# Side-chain chemistry of a nanobody interface on a TNT domain-containing protein

The target site poses a problem of mixed chemistry. Aspartates and glutamates sit close to arginines, and between them lie apolar patches of proline, leucine, tryptophan and alanine. A binder has to pair charges without placing like beside like, and must also cover the greasy surface.

The target is a TNT domain-containing protein from Pseudonocardiaceae, possibly one domain of a longer chain. The binder is a nanobody, which makes contact mainly through three loops, CDR1 to CDR3. Its residues are numbered sequentially along the chain shown, not by an antibody scheme. All structures and all changes in binding described here are computed; none has been measured.

Target: MPNKSSRPARQLPPPAAEVDYAAGLRFPPHDHPESGLIQALGSTRAEAPEPRDGDELAEGYDPLGGENERDWDRRFLVRAGAEDRRAEYAWPPGELFPEGGCDAGEAVVLEPGVVIDRFGTPEGRVFGAEGTPFTQRSLPPEHLDAGYRRYRVLAPLPMWQTISAAWFGQTGGGVRYRSVYPAADLVALGFLEAVA

Starting design: QVQLVESVGGLVQPGDSLRLSCAASGPFSIGSIMAWFRQVPGKEREFVSHIKRGYEPKYADSVEGRFTISRDSAKRTVYLQMNTLAPEDTAAYYCAAIKSRRADGSNPSNVDSWGQGTLVTVSS

Computed backbone of the complex, before any changes:
Amino acid sequence: MPNKSSRPARQLPPPAAEVDYAAGLRFPPHDHPESGLIQALGSTRAEAPEPRDGDELAEGYDPLGGENERDWDRRFLVRAGAEDRRAEYAWPPGELFPEGGCDAGEAVVLEPGVVIDRFGTPEGRVFGAEGTPFTQRSLPPEHLDAGYRRYRVLAPLPMWQTISAAWFGQTGGGVRYRSVYPAADLVALGFLEAVA
Amino acid sequence: QVQLVESVGGLVQPGDSLRLSCAASGPFSIGSIMAWFRQVPGKEREFVSHIKRGYEPKYADSVEGRFTISRDSAKRTVYLQMNTLAPEDTAAYYCAAIKSRRADGSNPSNVDSWGQGTLVTVSS
């Protein structure tokens, strides 16, 4: 059973409670009004570009947002990470910040050619408008080191769009997209192409 | 690049305690790992401890329970509290910064910046 199969996504809804990005996933993937557009269009054997650092998008970034470390941790760190587990963060509560944003969001369809980006592994579903400063993304500091990835949209791509909440001591305010499936799955299905 | 300056070490007796500090200056990458390593003359630098924001500290087996690493981000300083010192703890102690949070902080080849080192001698 290959763990690194390039086959199309299993079309499974992500677990609601298990992934850092799940705070933006209060809707199942197929609840998007245009989710019917998602189908296997093709696959590629091309390797994705290596992730870049995102330092240019983090110019002037203060990870604590002016708070001392203890106060920041009290507000935002639910459980410290360890060698065998990732840190757990207090993501924006869905009741107040749907999809991690200032409102419930708008169902949109991105056109081919649009470039979006993400700080995080390809297993996530949250993207920004290309070039959005890190402070505007409502992400904890470790996501900056998880790799910066850019994707070009190859086919009409349903997204939930909102504006990132002020959170983690940062301003928020960037455009936030939440996709139907993780980035890696959308690449495998032919909807995204990872670009340098 | 990050510059690291360790506090003065010392000569102590077995069973004593000593606290080292390391002040960092210059640009920090967010998520940097701060670490302590030590070196006995004629041997390789060995991992002592590291600390990373949002994560529990990690210790080498030889010091766990006796040494404690901590950090004061406002002062840009990392500390190593060394209790119950023994002659085998005699070494030059080095502060280290590791830019990538994904790097193995216990591997000296992943260190991006080293301090100049400070000598700790525990009399035999």

In the starting model, CDR2 does most of the work, CDR3 rests near the target's Asp145, and framework residues Arg71 and Ser73 reach the target's Glu69. Each variant below is compared with the best design so far.

## 1. p.Ile30Met/p.Tyr55Phe/p.Glu56Val/p.Lys99Arg

Ile30 in CDR1 has no steady contact, and Lys99 in CDR3 only grazes the target's Asp145. In CDR2, Tyr55 packs against Gly81, Ala82, Arg86 and Ala87, and its side chain hydrogen-bonds to the Ala87 backbone and to Glu142. Glu56 forms a salt bridge with Arg85 and a backbone-to-backbone hydrogen bond with Gly81.

The four swaps together are predicted to be highly damaging, and the starting design stands. The variant has no reliable modelled pose, so its contacts cannot be read. One plausible factor is that valine cannot pair with Arg85, but the swaps are not separated.

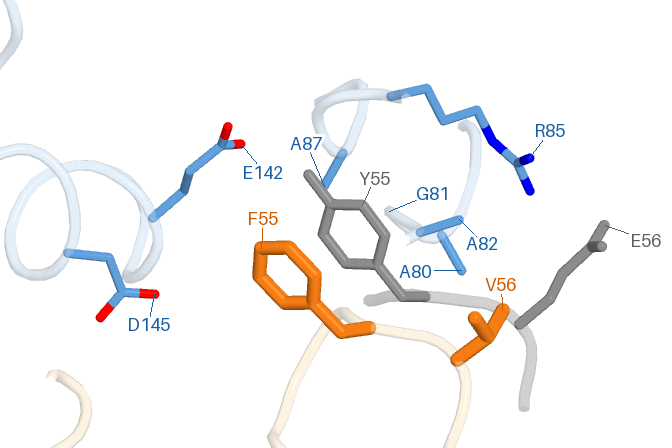
Close-up of p.Tyr55Phe and p.Glu56Val near target residues Gly81, Arg85, Ala87 and Glu142, with the old side chains gray, the new ones orange and the target's residues blue. In every panel, a dashed line is a polar contact in that particular model; some don't hold up in repeat predictions, and the text doesn't count them.

## 2. p.Ile30Leu/p.Arg102Tyr

Ile30 again starts without a steady contact. Arg102, in CDR3, uses its side chain to hydrogen-bond to the backbone of the target's Asp145.

Predicted affinity is lower, and neither swap is kept. Leu30 still finds no steady partner, while Tyr102 packs on Ala146 and no longer engages Asp145. That lost contact probably contributes to the result.

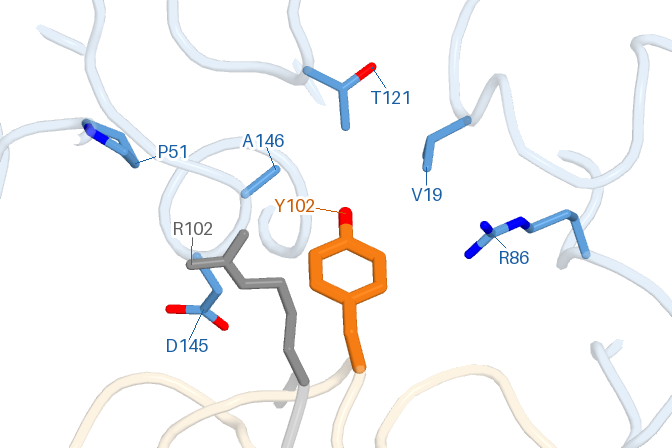
Close-up of p.Arg102Tyr with target residues Arg86, Asp145 and Ala146 among those drawn.

## 3. p.Ile30Leu/p.Tyr55Glu

Leu30 appears again at a position without steady contact. In CDR2, glutamate replaces Tyr55, the residue that packs around Gly81 to Ala87 and hydrogen-bonds to Glu142.

The modelled interaction gets much weaker, so Ile30 and Tyr55 stay. The pose is too uncertain to show new contacts. Glutamate would bring a negative charge towards Glu142, a likely source of repulsion.

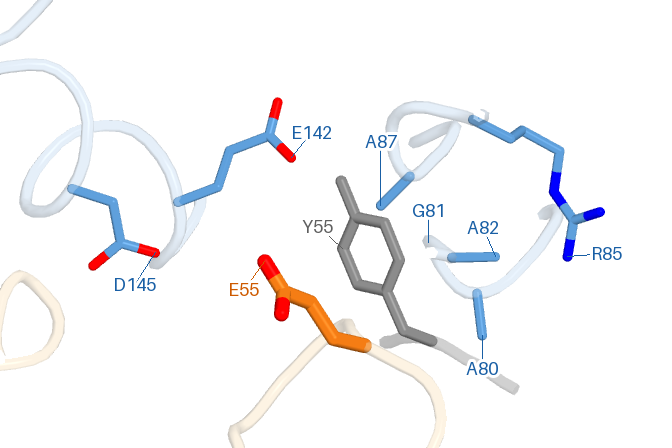
Close-up of p.Tyr55Glu with target residues Gly81, Ala82, Ala87 and Glu142 among those drawn.

## 4. p.Ser29Thr/p.Ile30Asn/p.Glu56Pro

Ser29 and Ile30 are CDR1 neighbours with no steady target contact. Glu56 holds its salt bridge with Arg85 and its backbone hydrogen bond with Gly81.

This variant is inferior by the score, and none of it is carried forward. No dependable arrangement emerges from the model. Proline has no charge to offer Arg85, which may explain part of the loss, though the CDR1 swaps cannot be excluded.

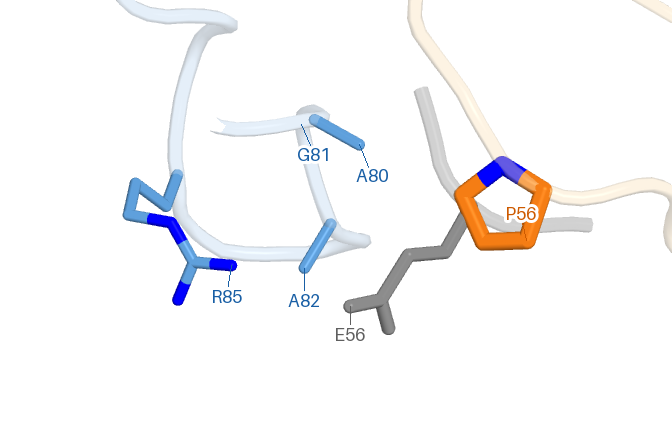
Close-up of p.Glu56Pro with target residues Ala80, Gly81, Ala82 and Arg85.

## 5. p.Ile30Arg/p.Gly54Lys/p.Lys58Gly/p.Lys99Arg

Ile30 lacks a steady contact and Lys99 only grazes Asp145. Gly54 makes a backbone-to-backbone hydrogen bond with the target's Gly81, and Lys58 forms a salt bridge with Glu83.

The combination is predicted to be severely damaging, and the starting design remains the reference. Its binding pose is unresolved. Glycine at position 58 cannot pair with Glu83, a probable cost, but three other swaps accompany it.

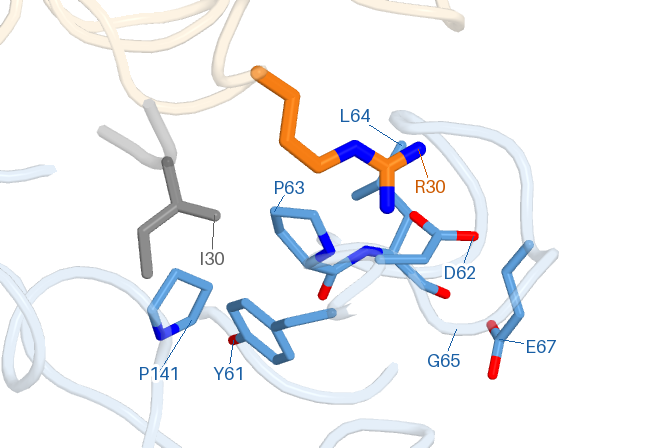
Close-up of p.Ile30Arg, with the variant laid onto the earlier design's pose, near target residues Asp62, Pro63 and Leu64.

## 6. p.Gly31Ser/p.Tyr55Trp/p.Arg101Asn/p.Arg102Thr

Gly31 in CDR1 touches nothing steadily. Tyr55 has its packing and hydrogen bonds, Arg101 packs on the target's Asp145, and Arg102 hydrogen-bonds to the backbone of that same aspartate.

Predicted affinity drops, and all four original residues are retained. The model settles on no clear pose. Tryptophan is aromatic but larger than tyrosine and lacks its hydroxyl, so it may fit this spot less well; the CDR3 swaps could matter equally.

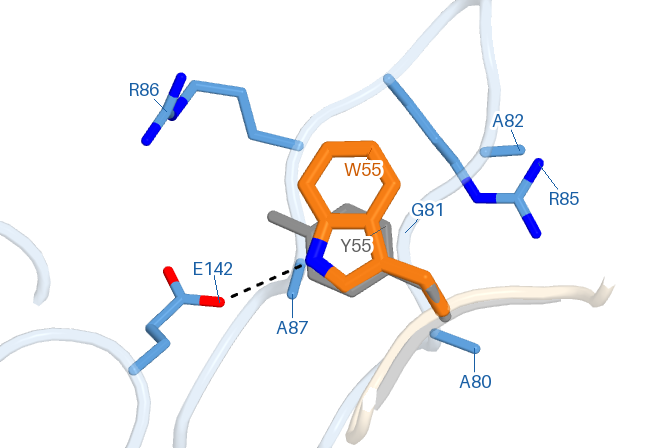
Close-up of p.Tyr55Trp with target residues Gly81, Arg86, Ala87 and Glu142 among those drawn.

## 7. p.Tyr55Phe/p.Arg101Phe

Both swaps introduce phenylalanine. One replaces Tyr55, with its packing and its hydrogen bonds to Ala87 and Glu142; the other replaces Arg101, which packs on Asp145.

By the score, the variant is far inferior, so Tyr55 and Arg101 remain. No trustworthy contacts are available. Phe55 keeps an aromatic ring but has no hydroxyl for hydrogen bonding, a likely handicap that cannot be separated from the change at 101.

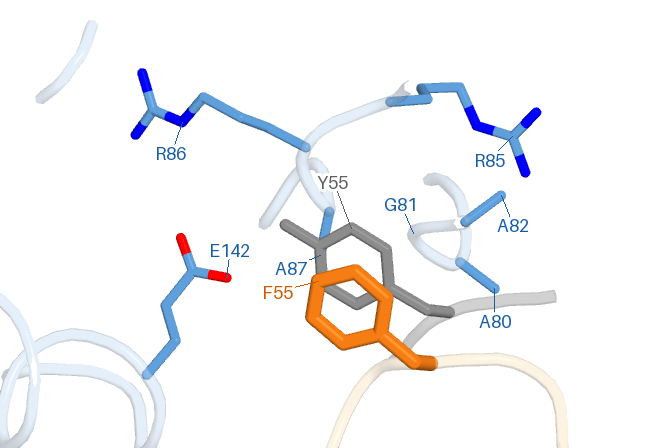
Close-up of p.Tyr55Phe with target residues Gly81, Arg86, Ala87 and Glu142 among those drawn.

## 8. p.Ser29Thr/p.Ile30Ser/p.Arg53Glu/p.Lys58Arg

The two CDR1 residues make no steady contact. In CDR2, Arg53 packs on the target's Glu69 and forms salt bridges with Glu69 and Asp73, while Lys58 pairs with Glu83.

The swaps are predicted to be strongly damaging as a group, and none is kept. The interface cannot be modelled with confidence. Glu53 reverses the charge facing Glu69 and Asp73, so repulsion is a reasonable suspicion.

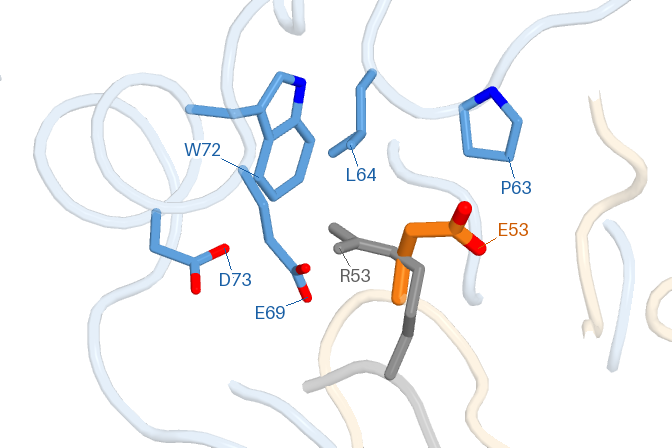
Close-up of p.Arg53Glu with target residues Glu69, Trp72 and Asp73 among those drawn.

## 9. p.Ile30Arg/p.Arg53Phe

Ile30 has no steady contact, whereas Arg53 has its salt bridges with Glu69 and Asp73.

The pair is predicted to be tolerated, with the score about level, and the starting design is kept. Arg30 packs on the target's Asp62 and forms a salt bridge with it. Phe53 packs on Pro63, Leu64, Trp72 and Pro141, but Ser73 loses its hydrogen bond to Glu69. New apolar and charged contacts may roughly offset the lost polar ones.

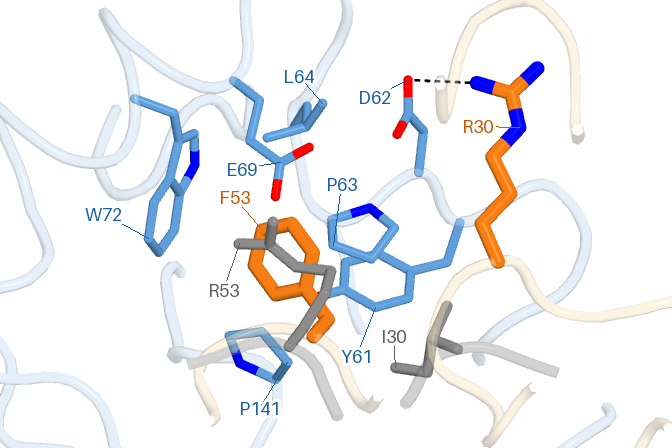
Close-up of p.Ile30Arg and p.Arg53Phe with target residues Asp62, Pro63, Leu64, Trp72 and Pro141 among those drawn.

## 10. p.Gly31Ser/p.Gly54Tyr/p.Tyr55Ser

Gly31 is without steady contact. Gly54 has its backbone hydrogen bond with Gly81, and beside it Tyr55 packs and hydrogen-bonds through its side chain.

The modelled interaction becomes far weaker, and the three swaps are dropped. Where the new side chains go is unclear. Serine is too small to replace tyrosine's aromatic packing, which probably hurts, although the bulky Tyr54 may contribute.

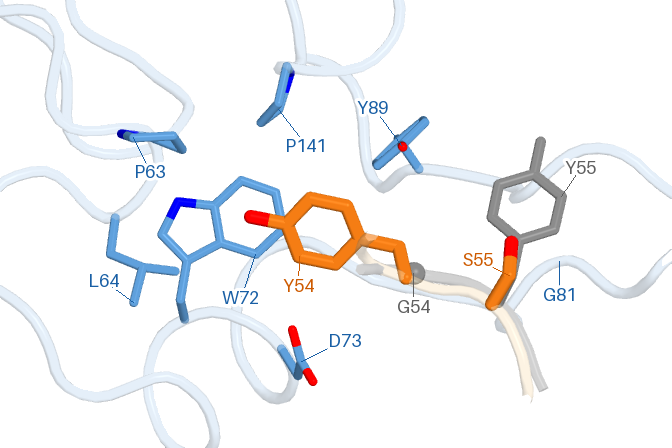
Close-up of p.Gly54Tyr and p.Tyr55Ser with target residues Trp72, Gly81 and Tyr89 among those drawn.

## 11. p.Ser29Asn/p.Arg53Ile/p.Arg101Gln

Ser29 has no steady contact, Arg53 holds its salt bridges with Glu69 and Asp73, and Arg101 packs on Asp145.

Predicted affinity is higher. Asn29, Ile53 and Gln101 are carried forward in the new best design so far. The pose shifts: Ile53 packs on Pro63, Leu64 and Trp72, and Asn29 lightly touches Tyr61 and Pro63. Gln101 packs on Glu142 and hydrogen-bonds to Asp145 through its backbone. Tyr55 gains packing on Glu142, while Ser73 loses its bond to Glu69. Apolar Ile53 suits its apolar neighbours, a likely but unisolated benefit.

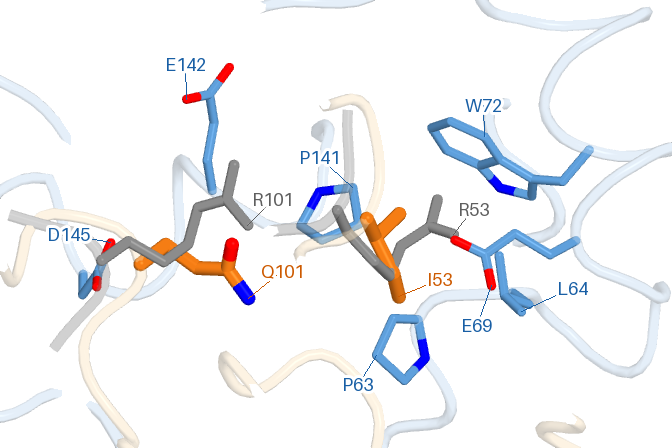
Close-up of p.Arg53Ile and p.Arg101Gln with target residues Pro63, Leu64, Trp72, Glu142 and Asp145 among those drawn.

## 12. p.Ile30Val/p.Ser32Tyr/p.Ile53Met/p.Arg102Leu

In the shifted pose, Ile30 grazes Pro63 and Ser32 touches nothing steadily. Ile53 packs on Pro63, Leu64 and Trp72. Arg102 packs on Asp145 and Ala146 and has a backbone hydrogen bond to Asp145, but its charge lies close to the target's Arg86.

The set is predicted to be advantageous, and all four swaps are carried forward. Val30 packs on Pro63 and Leu64, Met53 adds Pro141 to its contacts, and Leu102 keeps its packing. Asn29 now packs on Pro63 and Ser73 regains its bond to Glu69, though Tyr55 loses its packing on Glu142. Tyr32 has no steady contact. Removing the like charge near Arg86 may help.

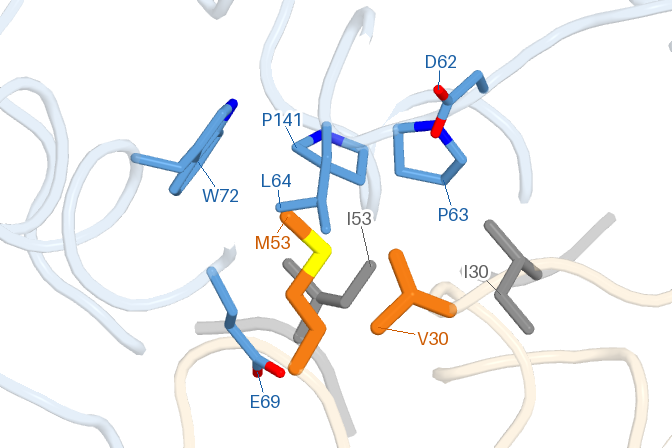
Close-up of p.Ile53Met and p.Ile30Val with target residues Pro63, Leu64, Trp72 and Pro141 among those drawn.

## 13. p.Asn29Ser/p.Gln101Arg

Asn29 packs on Pro63. Gln101 packs on Glu142 and makes a backbone hydrogen bond to Asp145.

The score barely distinguishes this variant from its parent, so Asn29 and Gln101 stay. Ser29 only brushes Pro63. Arg101 packs on Pro141, Glu142 and Asp145, keeps the backbone bond and adds a salt bridge with Asp145, yet Lys99 loses its own salt bridge with Asp55. One charge pair gained for one lost may account for the balance.

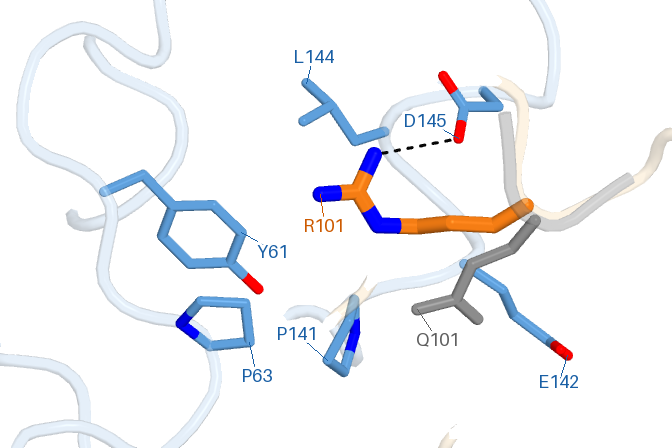
Close-up of p.Gln101Arg with target residues Pro141, Glu142 and Asp145 among those drawn.

## 14. p.Ser100Asn/p.Leu102Ala

Both positions are in CDR3. Ser100 barely reaches Asp145, while Leu102 packs on Asp145 and Ala146.

The modelled interaction gets stronger, and Asn100 and Ala102 are carried forward. Asn100 packs on Asp145, and Ala102 keeps only that contact. Tyr55 packs on Glu142 again, and Gln101 packs on Asp145 and hydrogen-bonds through its side chain to the Pro141 backbone. The larger Asn100 may fill space that serine leaves open, though the pair is not separated.

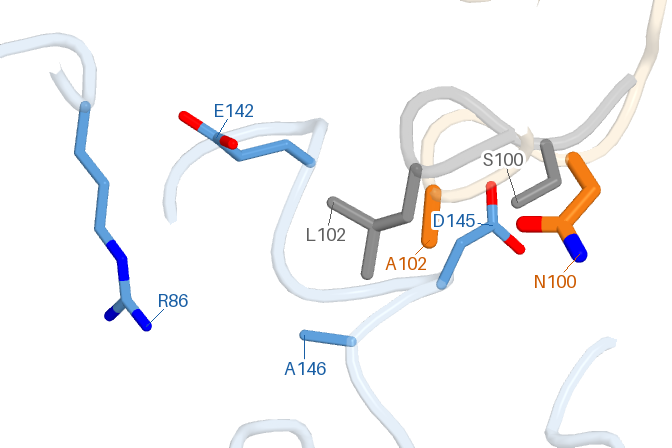
Close-up of p.Leu102Ala and p.Ser100Asn with target residues Arg86, Glu142, Asp145 and Ala146.

## 15. p.Gly54Ser/p.Ala102Leu

Gly54 holds its backbone hydrogen bond with Gly81. Ala102 packs on Asp145, and here leucine returns at that position.

The variant is superior by the score, and Ser54 and Leu102 are carried forward. Ser54 keeps the bond to Gly81 and packs on Leu77 and Tyr89. Leu102 packs on Glu142, Asp145 and Ala146, although Gln101 loses its packing on Asp145. Both new side chains are larger than those they replace, and the added contact surface probably helps.

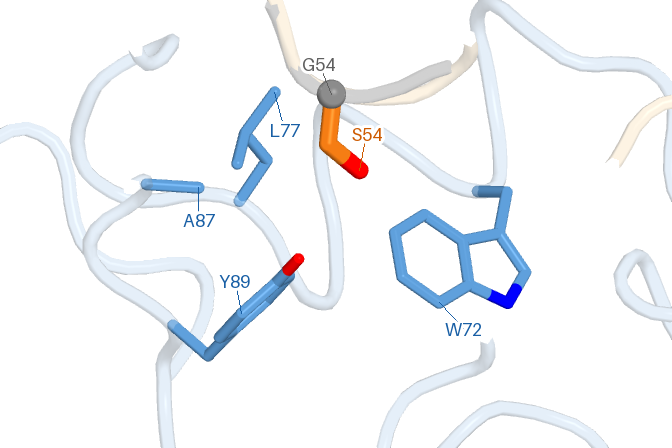
Close-up of p.Gly54Ser with target residues Trp72, Leu77, Ala87 and Tyr89.

## 16. p.Asn29Ser/p.Gln101Arg/p.Leu102Arg

Asn29 packs on Pro63. Gln101 packs on Pro141 and Glu142, with a side-chain hydrogen bond to the Pro141 backbone and a backbone one to Asp145. Leu102 packs on Glu142, Asp145 and Ala146.

The trio is predicted to be damaging, and the parent is retained. Ser29 grazes Pro63, and Arg101 gains a salt bridge with Asp145 but loses its contacts with Pro141 and Glu142. Lys99 loses its salt bridge with Asp55, and Asn100 its packing on Asp145. Arg102 lies near the target's Arg86, where like charges probably repel.

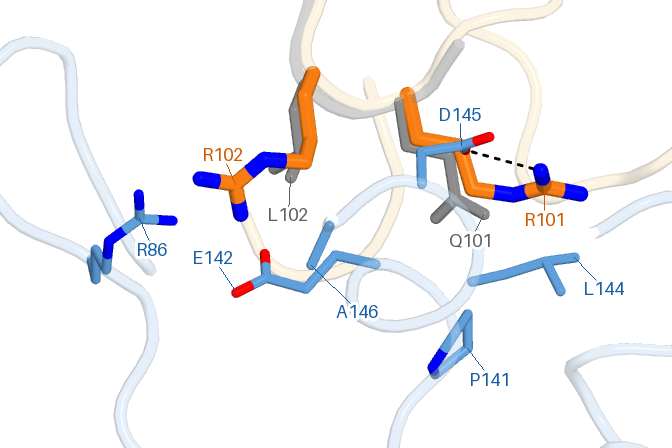
Close-up of p.Gln101Arg and p.Leu102Arg with target residues Arg86, Pro141, Glu142 and Asp145 among those drawn.

## The final design

The best design overall is the one carrying Asn29, Val30, Tyr32, Met53, Ser54, Asn100, Gln101 and Leu102. It is predicted to be far superior to the starting design, with a confidently modelled interface.

Final design: QVQLVESVGGLVQPGDSLRLSCAASGPFNVGYIMAWFRQVPGKEREFVSHIKMSYEPKYADSVEGRFTISRDSAKRTVYLQMNTLAPEDTAAYYCAAIKNQLADGSNPSNVDSWGQGTLVTVSS

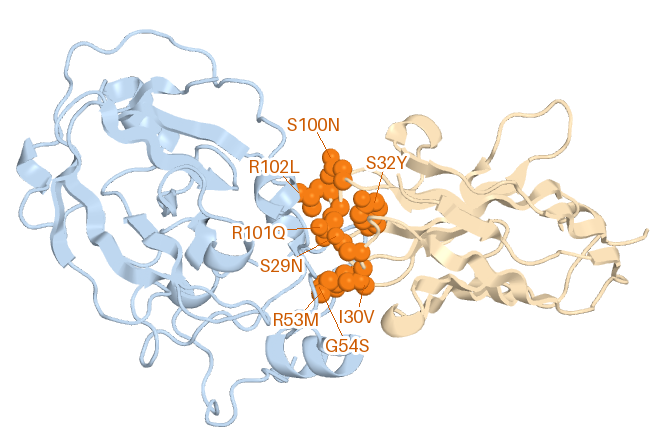
The whole final complex, with the target pale blue, the binder pale orange and the side chains that differ from the start shown as orange spheres.

## What this target wants from a binder

The predictions favor a CDR2 that combines apolar cover with precise polar contacts. Position 53 faces Pro63, Leu64, Trp72 and Pro141, and a flexible apolar side chain such as methionine suits it; glutamate appears there only in a strongly disfavored variant. Position 54 seems to want a small residue: serine adds contacts, while lysine and tyrosine occur only in losing combinations.

Tyr55 is best kept. Phenylalanine, tryptophan, glutamate and serine all accompany losses, though never as the only swap. Glu56 pairs with Arg85 and Lys58 with Glu83, and variants that change either residue fare worse, again with other swaps present. Arg71 and Ser73 engage Glu69 in the final model but are never varied.

In CDR1, Asn29 and Val30 cover Pro63 and Leu64, a modest role. Tyr32 has no contact to explain its place.

In CDR3, Lys99 pairs with Asp55, and Asn100 packs on Asp145. Gln101 bridges Pro141, Glu142 and Asp145; arginine there is tolerated in one background but accompanies a loss in another. Position 102 favors leucine beside Asp145 and Ala146, and arginine is best avoided there once the pose has shifted, because it sits near Arg86. The broad lesson is to match charges with opposites, cover apolar patches with apolar side chains, and keep bulk away from position 54.